# Refining a Nanobody Against an HPt Domain Protein, One Candidate at a Time

## The target and its helical face

The target is an HPt domain-containing protein from Aspergillus, shown here as a sequence that may be one domain of a longer protein. HPt domains pass phosphoryl groups along signalling relays.

Target sequence: MAEETFEKKLRKLPSDAVDLETFYEIVYMDDDDSHAYSAEIVYGFFSQAEESFKEIDEALKQKELGVIVKTAKFLEGSSQTLGLSKVTDGLLKIQDDCNKQIEDGNEELDSFLERIMKALKSVKADYSVVKGAFKEVYDIEDDEEDDEDN

The binder is a nanobody, which meets its target mainly through three loops, CDR1, CDR2 and CDR3. Its residues are numbered sequentially along the chain, not by an antibody scheme.

Starting nanobody: QVQLQESGGGLVQAGSSLRLACAATGSLFRYMSLGWYRQAPGKQRGMVAIISVIGKTEYADSVKGRFTISRDNAKNTVYLQMNSLKPEDTATYYCHAERVYLAGGGVVEDHYWGQGTQVTVSS

Backbone model:
């Protein structure tokens, strides 16, 4: 069974979405050449992201800007530590826009929330790209598209 | 949050096989490392087998070649196939799941345990 080296797979991560120098700090935590520990951390981030996206979606429905800011800040910290540049930047923009709306309230609330909803969709798209790339790095079977219990 | 339920235990003769299953609730199963642990009366709980998010397995020396751990993410289930059972394998078997993630500038580990299933191997 011929497989690419782990280093070769890492270099295929999209450089505009993943800062590889930053991500190497996570890889250095690995105990051995299986890289199971860094994989566990990356998959732990997937669980954080999907829980956070659900929380932000609910906060949008409830018009709770403070919850949006708090949840986005939490996920942004984790995404920054992994080097996820686009996800991090999108979460920062959502936080900044929500904080400005809280302070000034200069945009009609429903229009503002629609704009945040679109920004969140963009973050989710960037996340999906990164998730797919990491699944290839770690050679994990993608059972989201083939799983009939969606 | 995550609940684990074991099944498949019982009383069997030495040399027999059993297959344990552990079903998990929720959507986080595929993001977790999974394992089987066992505890005999008067002994500490010990690792039997673990399987990582990437499918890497580890086994206690006493079960290597006889036991196999596997996972089915579509069914939210982890299995332990136990072959060539010995009286020394008699124990309560516990399912375990672990979630590791980044928070507060550090690594956080969440651990989840099932209630256990009894395996008794008579000579």
């Amino acid at each position: 069974m011929a497989e690419e080296t782990f280093e070769k797979k890492l270099r295929k991560l999209p450089s505009d979405a993943v800062d590889l120098e930053t991500f190497y700090e996570i890889v250095y935590m690995d105990d051995d050449d299986s890289h199971a520990y860094s994989a566990e951390i990356v998959y732990g981030f997937f669980s954080q992201a999907e829980e956070s996206f659900k929380e932000i979606d609910e906060a949008l429905k409830q018009k709770e800007l403070g919850v949006i800011v708090k949840t986005a800040k939490f996920l942004e910290g984790s995404s920054q530590t992994l080097g996820l540049s686009k996800v991090t930047d999108g979460l920062l923009k959502i936080q900044d826009d929500c904080n400005k709306q809280i302070e000034d309230g200069n945009e009609e609330l429903d229009s503002f929330l629609e704009r945040i909803m679109k920004a969140l969709k963009s973050v989710k798209a960037d996340y999906s790209v990164v998730k797919g790339a990491f699944k290839e790095v770690y050679d994990i079977e993608d059972d989201e598209e083939d799983d009939e219990d969606n | 949050q995550v609940q684990l339920q074991e099944s498949g235990g019982g009383l069997v003769q030495a040399g027999s096989s059993l297959r344990l299953a552990c079903a998990a609730t929720g959507s986080l199963f595929r993001y977790m490392s999974l394992g089987w642990y066992r505890q005999a009366p008067g002994k500490q709980r010990g690792m039997v087998a673990i399987i990582s998010v990437i499918g890497k397995t580890e086994y206690a020396d006493s079960v290597k070649g006889r036991f196999t751990i596997s996972r089915d993410n579509a069914k939210n289930t982890v299995y332990l196939q136990m072959n060539s059972l010995k009286p020394e394998d008699t124990a309560t078997y516990y399912c375990h799941a672990e979630r590791v993630y980044l928070a507060g500038g550090g690594v956080v580990e969440d651990h989840y345990w099932g209630q256990g299933t009894q395996v008794t191997v008579s000579s």

Every structure and every binding outcome described here comes from a structure prediction model, not from a laboratory measurement.

The modelled site is mostly helical. The target's Ala36 to Lys54 stretch supplies much of it, mixing greasy and aromatic residues (Ile41, Tyr43, Phe46) with acidic ones (Glu40, Glu50, Glu51). Phe74, Ser78 and Leu82 add a second patch, and Lys131 lies at an edge. Each candidate below changes the best design so far, called the template.

## Three loops on the Ala36 to Glu51 stretch

The first candidate, Y31Q + Y101D, is predicted to be strongly harmful, so the template stays. In the template, Tyr31 of CDR1 lies against the target's Tyr43, Phe46, Ser47 and Glu50 and hydrogen-bonds to Glu50 and Lys131. Tyr101 of CDR3 covers Gly44 and Gln48. With both changed, the model no longer settles on a binding position. Losing two aromatic rings is a likely reason, but the changes can't be separated.

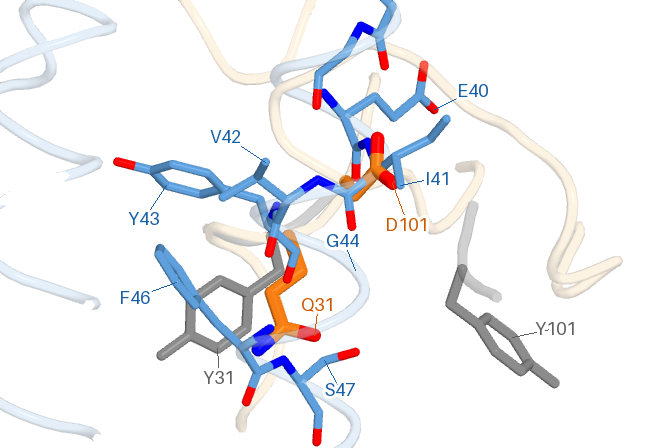
Y31Q + Y101D, laid onto the earlier design's pose, near target residues Tyr43, Phe46 and Ser47, with old side chains gray, new ones orange and the target's blue. Throughout, dashed lines are the polar contacts of just the one model drawn; the description keeps to bonds found in a majority of the models.

E98A + R99L, both in CDR3, is predicted to be harmless, with no gain to justify a new template. Glu98 sits near the target's Glu40, like charge facing like, and Ala98 removes that without making a steady contact. Arg99 hydrogen-bonds to Ser47 and pairs with Glu51; Leu99 gives up both and only grazes Gly44 and Ser47. Perhaps relief at one position offsets loss at the other.

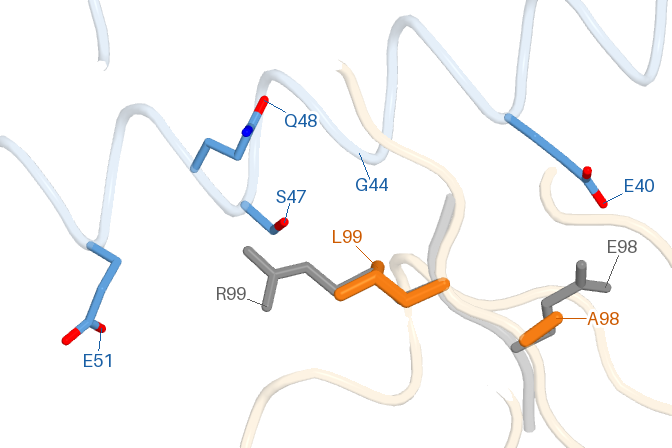
E98A + R99L, with target residues Glu40, Ser47 and Glu51.

S52G + V53L, in CDR2, is predicted to be strongly harmful, and the template is kept. Ser52 makes only slight contact with Ala36, while Val53 rests on Ala39, Glu40 and Tyr43. The changed pair leaves no reliable placement to inspect. Glycine's extra backbone flexibility may contribute, though nothing here separates it from V53L.

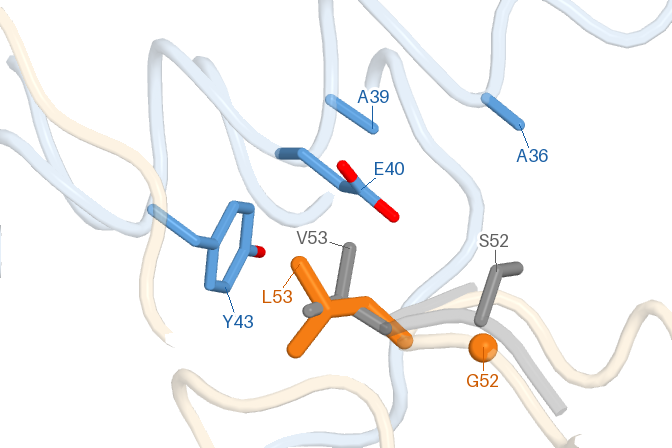
S52G + V53L, with target residues Ala36, Ala39, Glu40 and Tyr43.

## The CDR1 edge beside Lys131

R30E is predicted to be helpful and becomes the new template. Arg30 points its positive charge toward the target's Lys131. Glu30 instead forms a salt bridge with Lys135. Because this change stands alone, the gain belongs to it, and swapping a repulsion for an attraction is the probable cause.

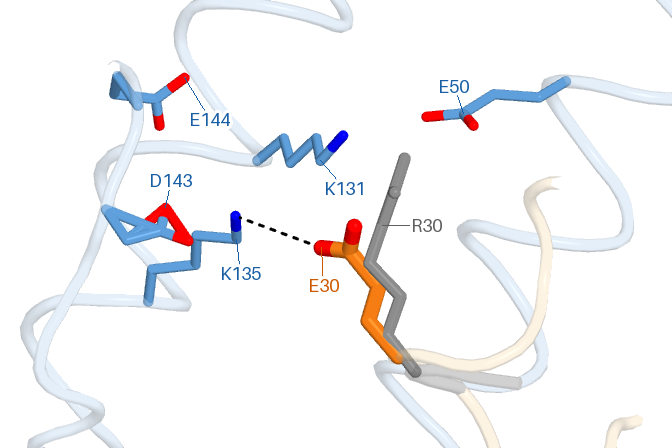
R30E, with target residues Lys131 and Lys135.

## From CDR1 to the tip of CDR3

S27Q + Y31I + V100A + Y101R is predicted to be strongly harmful, leaving the template in place. Ser27 touches Lys54 only lightly and Val100 rests on Glu40, while Tyr31 and Tyr101 hold the broader contacts already described; Tyr31 now also packs on Lys131. None of these can be traced in the variant, whose position is uncertain. Ile31 is greasy but has neither a ring nor a hydroxyl, a plausible part of the loss.

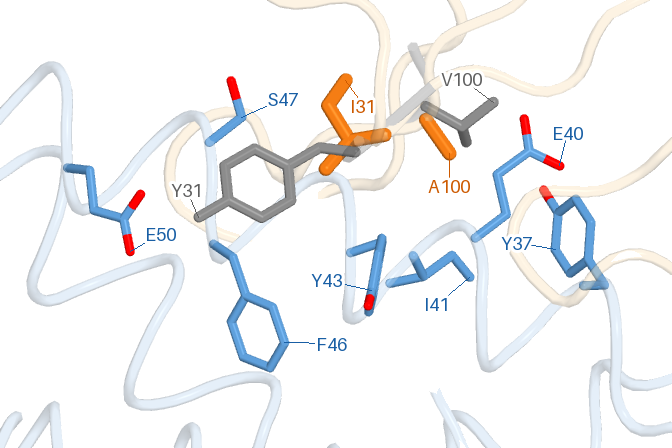
Y31I and V100A, with target residues Glu40, Tyr43, Phe46 and Glu50.

S27Q + S33K + V53Y + L102Y is also predicted to be strongly harmful and is set aside. Ser33 hydrogen-bonds to Glu40. Leu102 fills a greasy pocket formed by Ile41, Thr81 and Leu82, and its backbone hydrogen-bonds to Gln48 and Ser78. The model finds no dependable pose for the variant. Lys33 might have been expected to suit Glu40 by charge, so the contacts don't explain the failure, nor show which change is to blame.

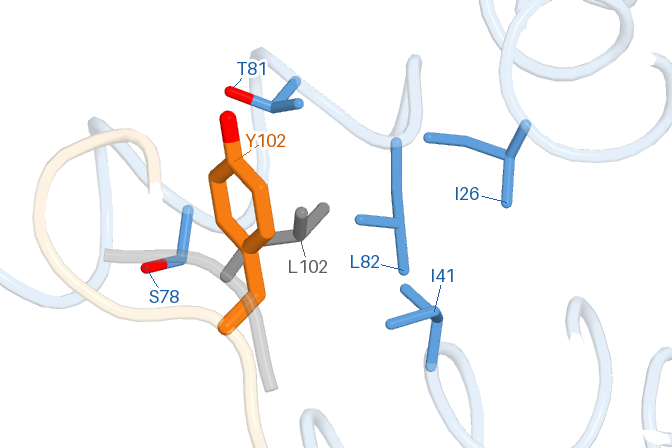
L102Y, with target residues Ile41, Ser78, Thr81 and Leu82.

Y31V + S52A is predicted to be strongly harmful, and the template carries on. Here a pose survives, but shifted. Val31 keeps Tyr43 and Ser47 while losing Phe46, Glu50, Lys131 and both hydrogen bonds; Ala52 still brushes Ala36, as Ser52 did. Leu28 also lets go of Ser47 and Glu51. Valine's smaller, nonpolar side chain probably can't replace tyrosine's reach and polarity.

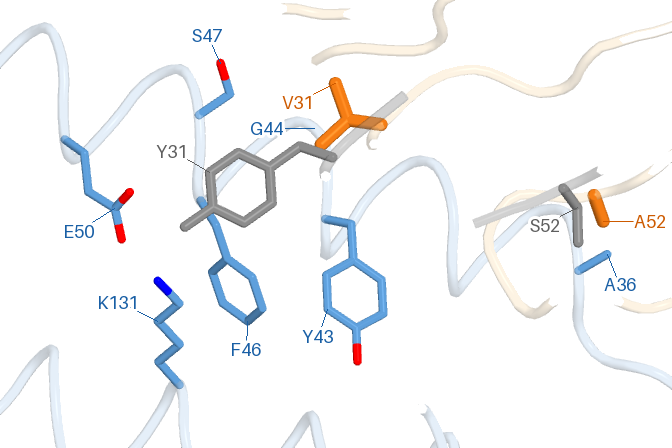
Y31V + S52A, with target residues Ala36, Tyr43, Phe46, Glu50 and Lys131.

S27Y + L28Y + Y31L + K56R is predicted to be strongly harmful, so nothing is carried forward. Leu28 normally packs on Ser47 and Glu51, and Lys56 pairs with Asp32 while resting on Ser34. No trustworthy arrangement remains to show what replaces them. Arg56 keeps the positive charge, and the new rings at 27 and 28 evidently don't compensate for the whole set, which again removes the ring at 31.

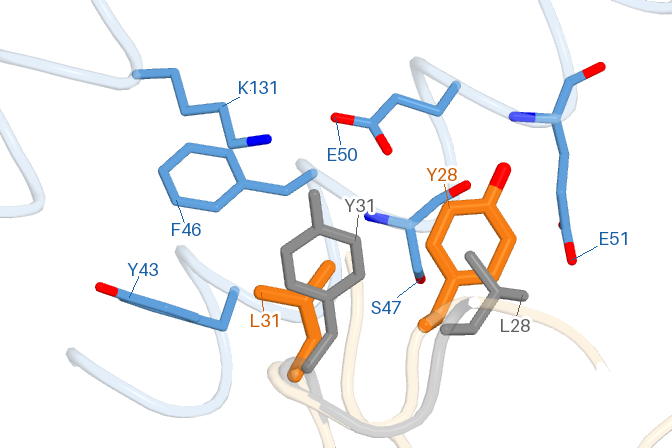
L28Y and Y31L, laid onto the earlier design's pose, near target residues Tyr43, Ser47, Glu50 and Glu51.

## Around Tyr43 and Ser47

V53Q + R99Q is predicted to be harmless, and the template is unchanged. Gln53 still packs on Tyr43 but trades Ala39 for Glu40. Gln99 keeps the hydrogen bond to Ser47 and, being uncharged, loses the salt bridge with Glu51. Nearby, Ser33 loses its hydrogen bond to Glu40, while Ile54 shifts onto Ala39 and Tyr43. These losses and gains may roughly balance.

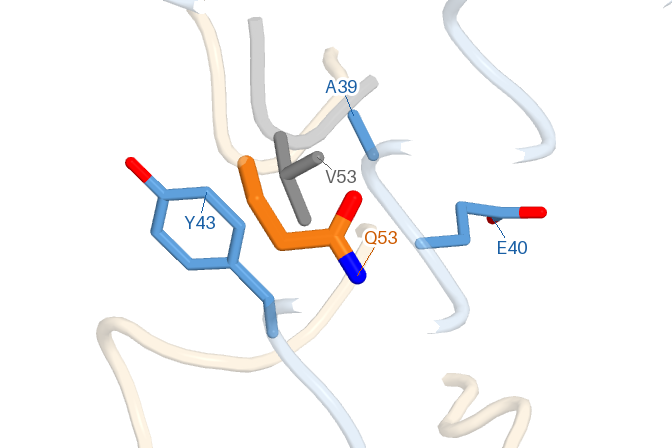
V53Q, with target residues Ala39, Glu40 and Tyr43.

L28K + Y31K + S33R + Y101E is predicted to be strongly harmful and is dropped. It puts charge at four positions that were uncharged, including the two tyrosines, and the model gives no firm pose. Lys31 would place a positive charge where Tyr31 meets Lys131, a possible source of repulsion, but the four changes can't be told apart.

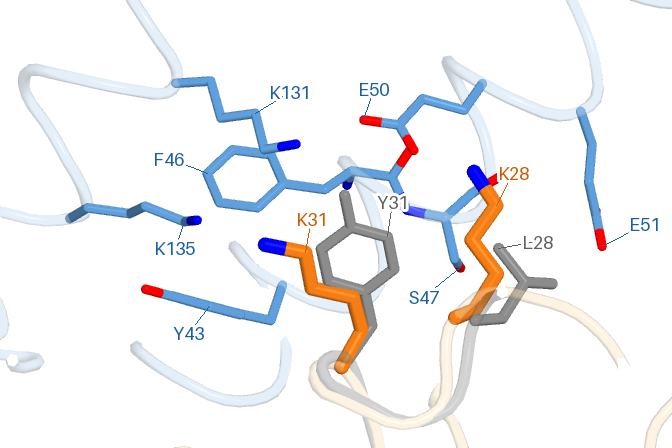
L28K and Y31K, laid onto the earlier design's pose, near target residues Tyr43, Glu50, Glu51 and Lys131.

Y31V, this time alone, is predicted to be strongly harmful; the template stands. Val31 touches Tyr43 and Gly44 but loses Phe46, Ser47, Glu50, Lys131 and the hydrogen bonds. Leu28 again leaves Ser47 and Glu51, and new Val100 contacts with Tyr37 and Ile41 don't make up the difference. The single change shows that the loss of tyrosine is enough to cause the damage, probably because both ring and hydroxyl matter.

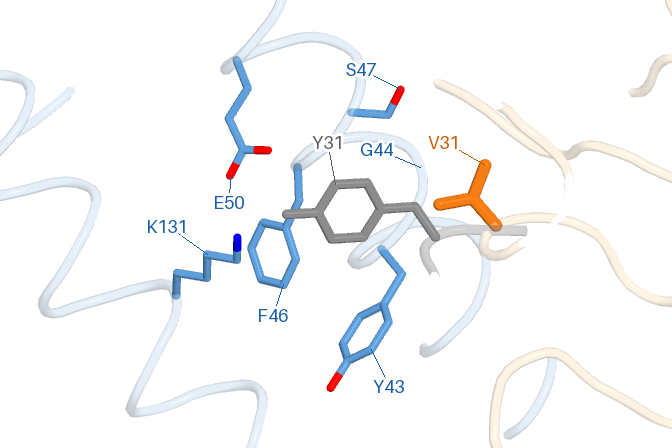
Y31V, with target residues Tyr43, Phe46, Ser47, Glu50 and Lys131.

L28Q + A103L is predicted to be harmless, and the template remains. Gln28 stays on Ser47 and adds a hydrogen bond there, but loses Glu51. Leu103 packs on Phe74 just as Ala103 did. With the main contacts largely preserved, little change is unsurprising.

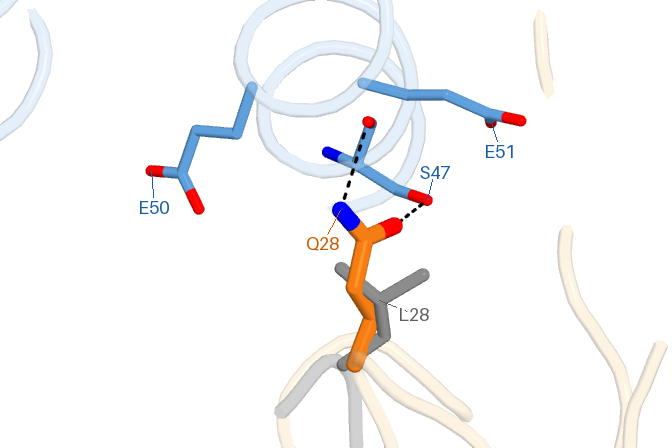
L28Q, with target residues Ser47, Glu50 and Glu51.

## Position 30 and the Glu40 side

E30R + V53T is predicted to be strongly harmful, so Glu30 and Val53 stay. Arg30 finds salt bridges with Glu50 and Glu145 but returns a positive charge to Lys131's neighbourhood. Thr53 keeps Tyr43 and loses Ala39. Renewed repulsion fits the earlier result at position 30, though how much Thr53 adds is unknown.

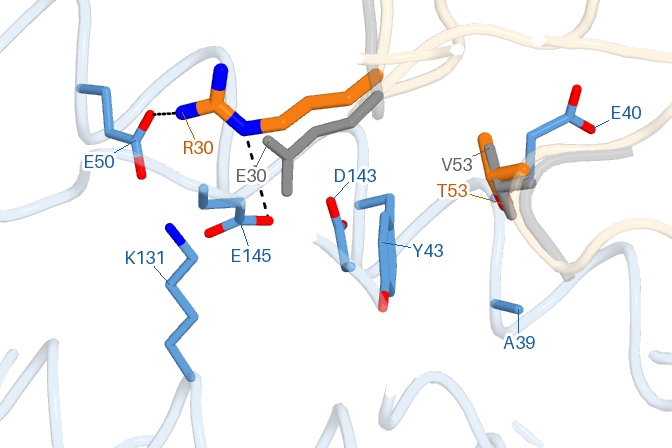
E30R + V53T, with target residues Ala39, Tyr43, Glu50, Lys131 and Glu145.

E98R + E109F is predicted to be helpful and becomes the template. Arg98 turns the clash of like charges at Glu40 into a salt bridge, and Phe109 packs on Tyr37, where Glu109 had no steady contact. Val100 also gains Ile41, while Tyr101 loses Gly44. Opposite charge and added aromatic surface both look favourable, but their shares are unresolved.

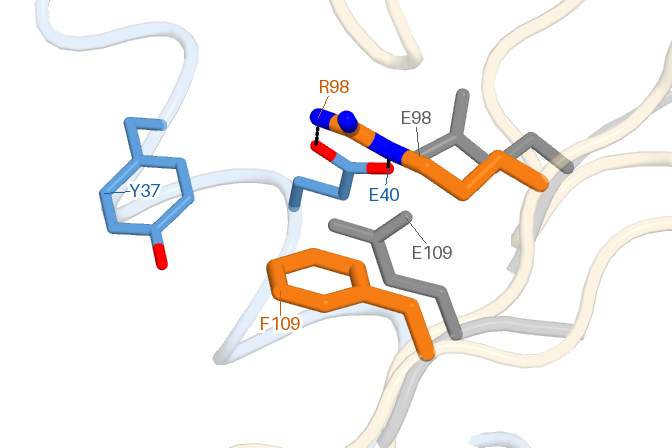
E98R + E109F, with target residues Tyr37 and Glu40.

S33T + G55R + V100A + A103I is predicted to be helpful and is adopted as the template. Thr33 keeps the hydrogen bond to Glu40, and Ala100 keeps Glu40 and Ile41 despite its smaller size. Arg55, like Gly55, has no steady contact. Ile103 packs firmly on Phe74, which Ala103 had come to touch only lightly, and Leu102 gains Phe45 while losing Thr81. Ile103's larger greasy surface may help, but the gain belongs to the group.

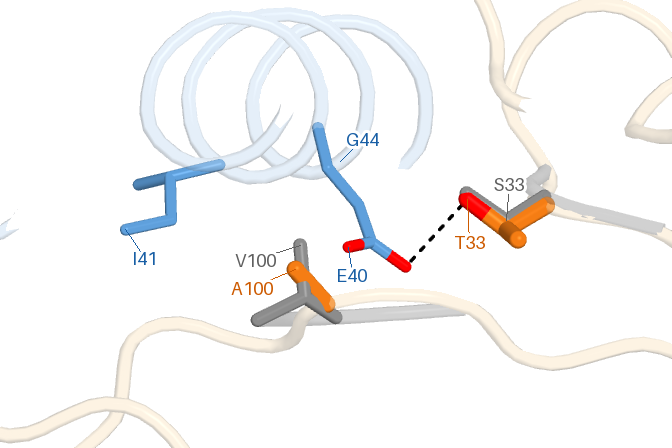
S33T and V100A, with target residues Glu40, Ile41 and Gly44.

The last template is the best design overall, predicted to be far better than the starting nanobody. It combines R30E, S33T, G55R, E98R, V100A, A103I and E109F.

Final nanobody: QVQLQESGGGLVQAGSSLRLACAATGSLFEYMTLGWYRQAPGKQRGMVAIISVIRKTEYADSVKGRFTISRDNAKNTVYLQMNSLKPEDTATYYCHARRAYLIGGGVVFDHYWGQGTQVTVSS

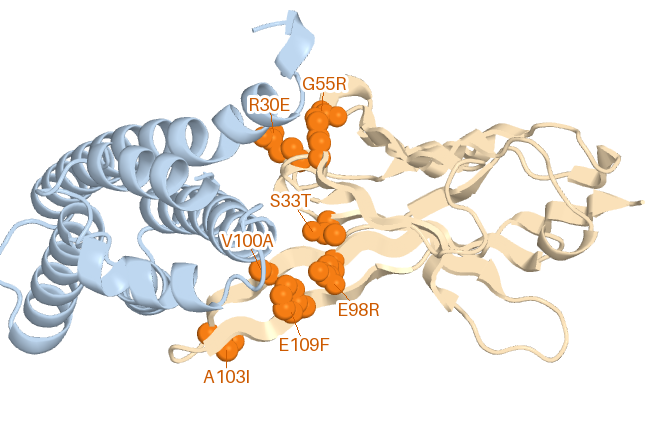
The whole final complex, target pale blue and nanobody pale orange, with the side chains that differ from the start as orange spheres.

## What this target wants from a binder

The predictions favor tyrosine at position 31 above all: every candidate without it fares much worse, and valine alone is enough to show it. Beside it, position 30 favors a negative charge, away from arginine's repulsion by Lys131.

Facing Glu40, a hydrogen-bonding serine or threonine at 33 and a positive residue at 98 look suitable, though Arg98 was tested only with Phe109. That phenylalanine offers a plausible aromatic partner for Tyr37.

Greasy side chains suit 102 and 103, near Ile41 and Phe74. Tyr101 is best kept, since aspartate, arginine and glutamate there all appeared in failing candidates, but always alongside a change at 31. Val53 is also a prudent choice; glutamine was tolerated beside R99Q, while leucine, tyrosine and threonine came only in harmful combinations.

Other positions look more forgiving. Gln28 was tolerated, and so were Leu99 and Gln99, which suggests that Arg99's salt bridge is not essential. The main things to avoid are losing the ring at 31 and placing like charges against Lys131 or Glu40.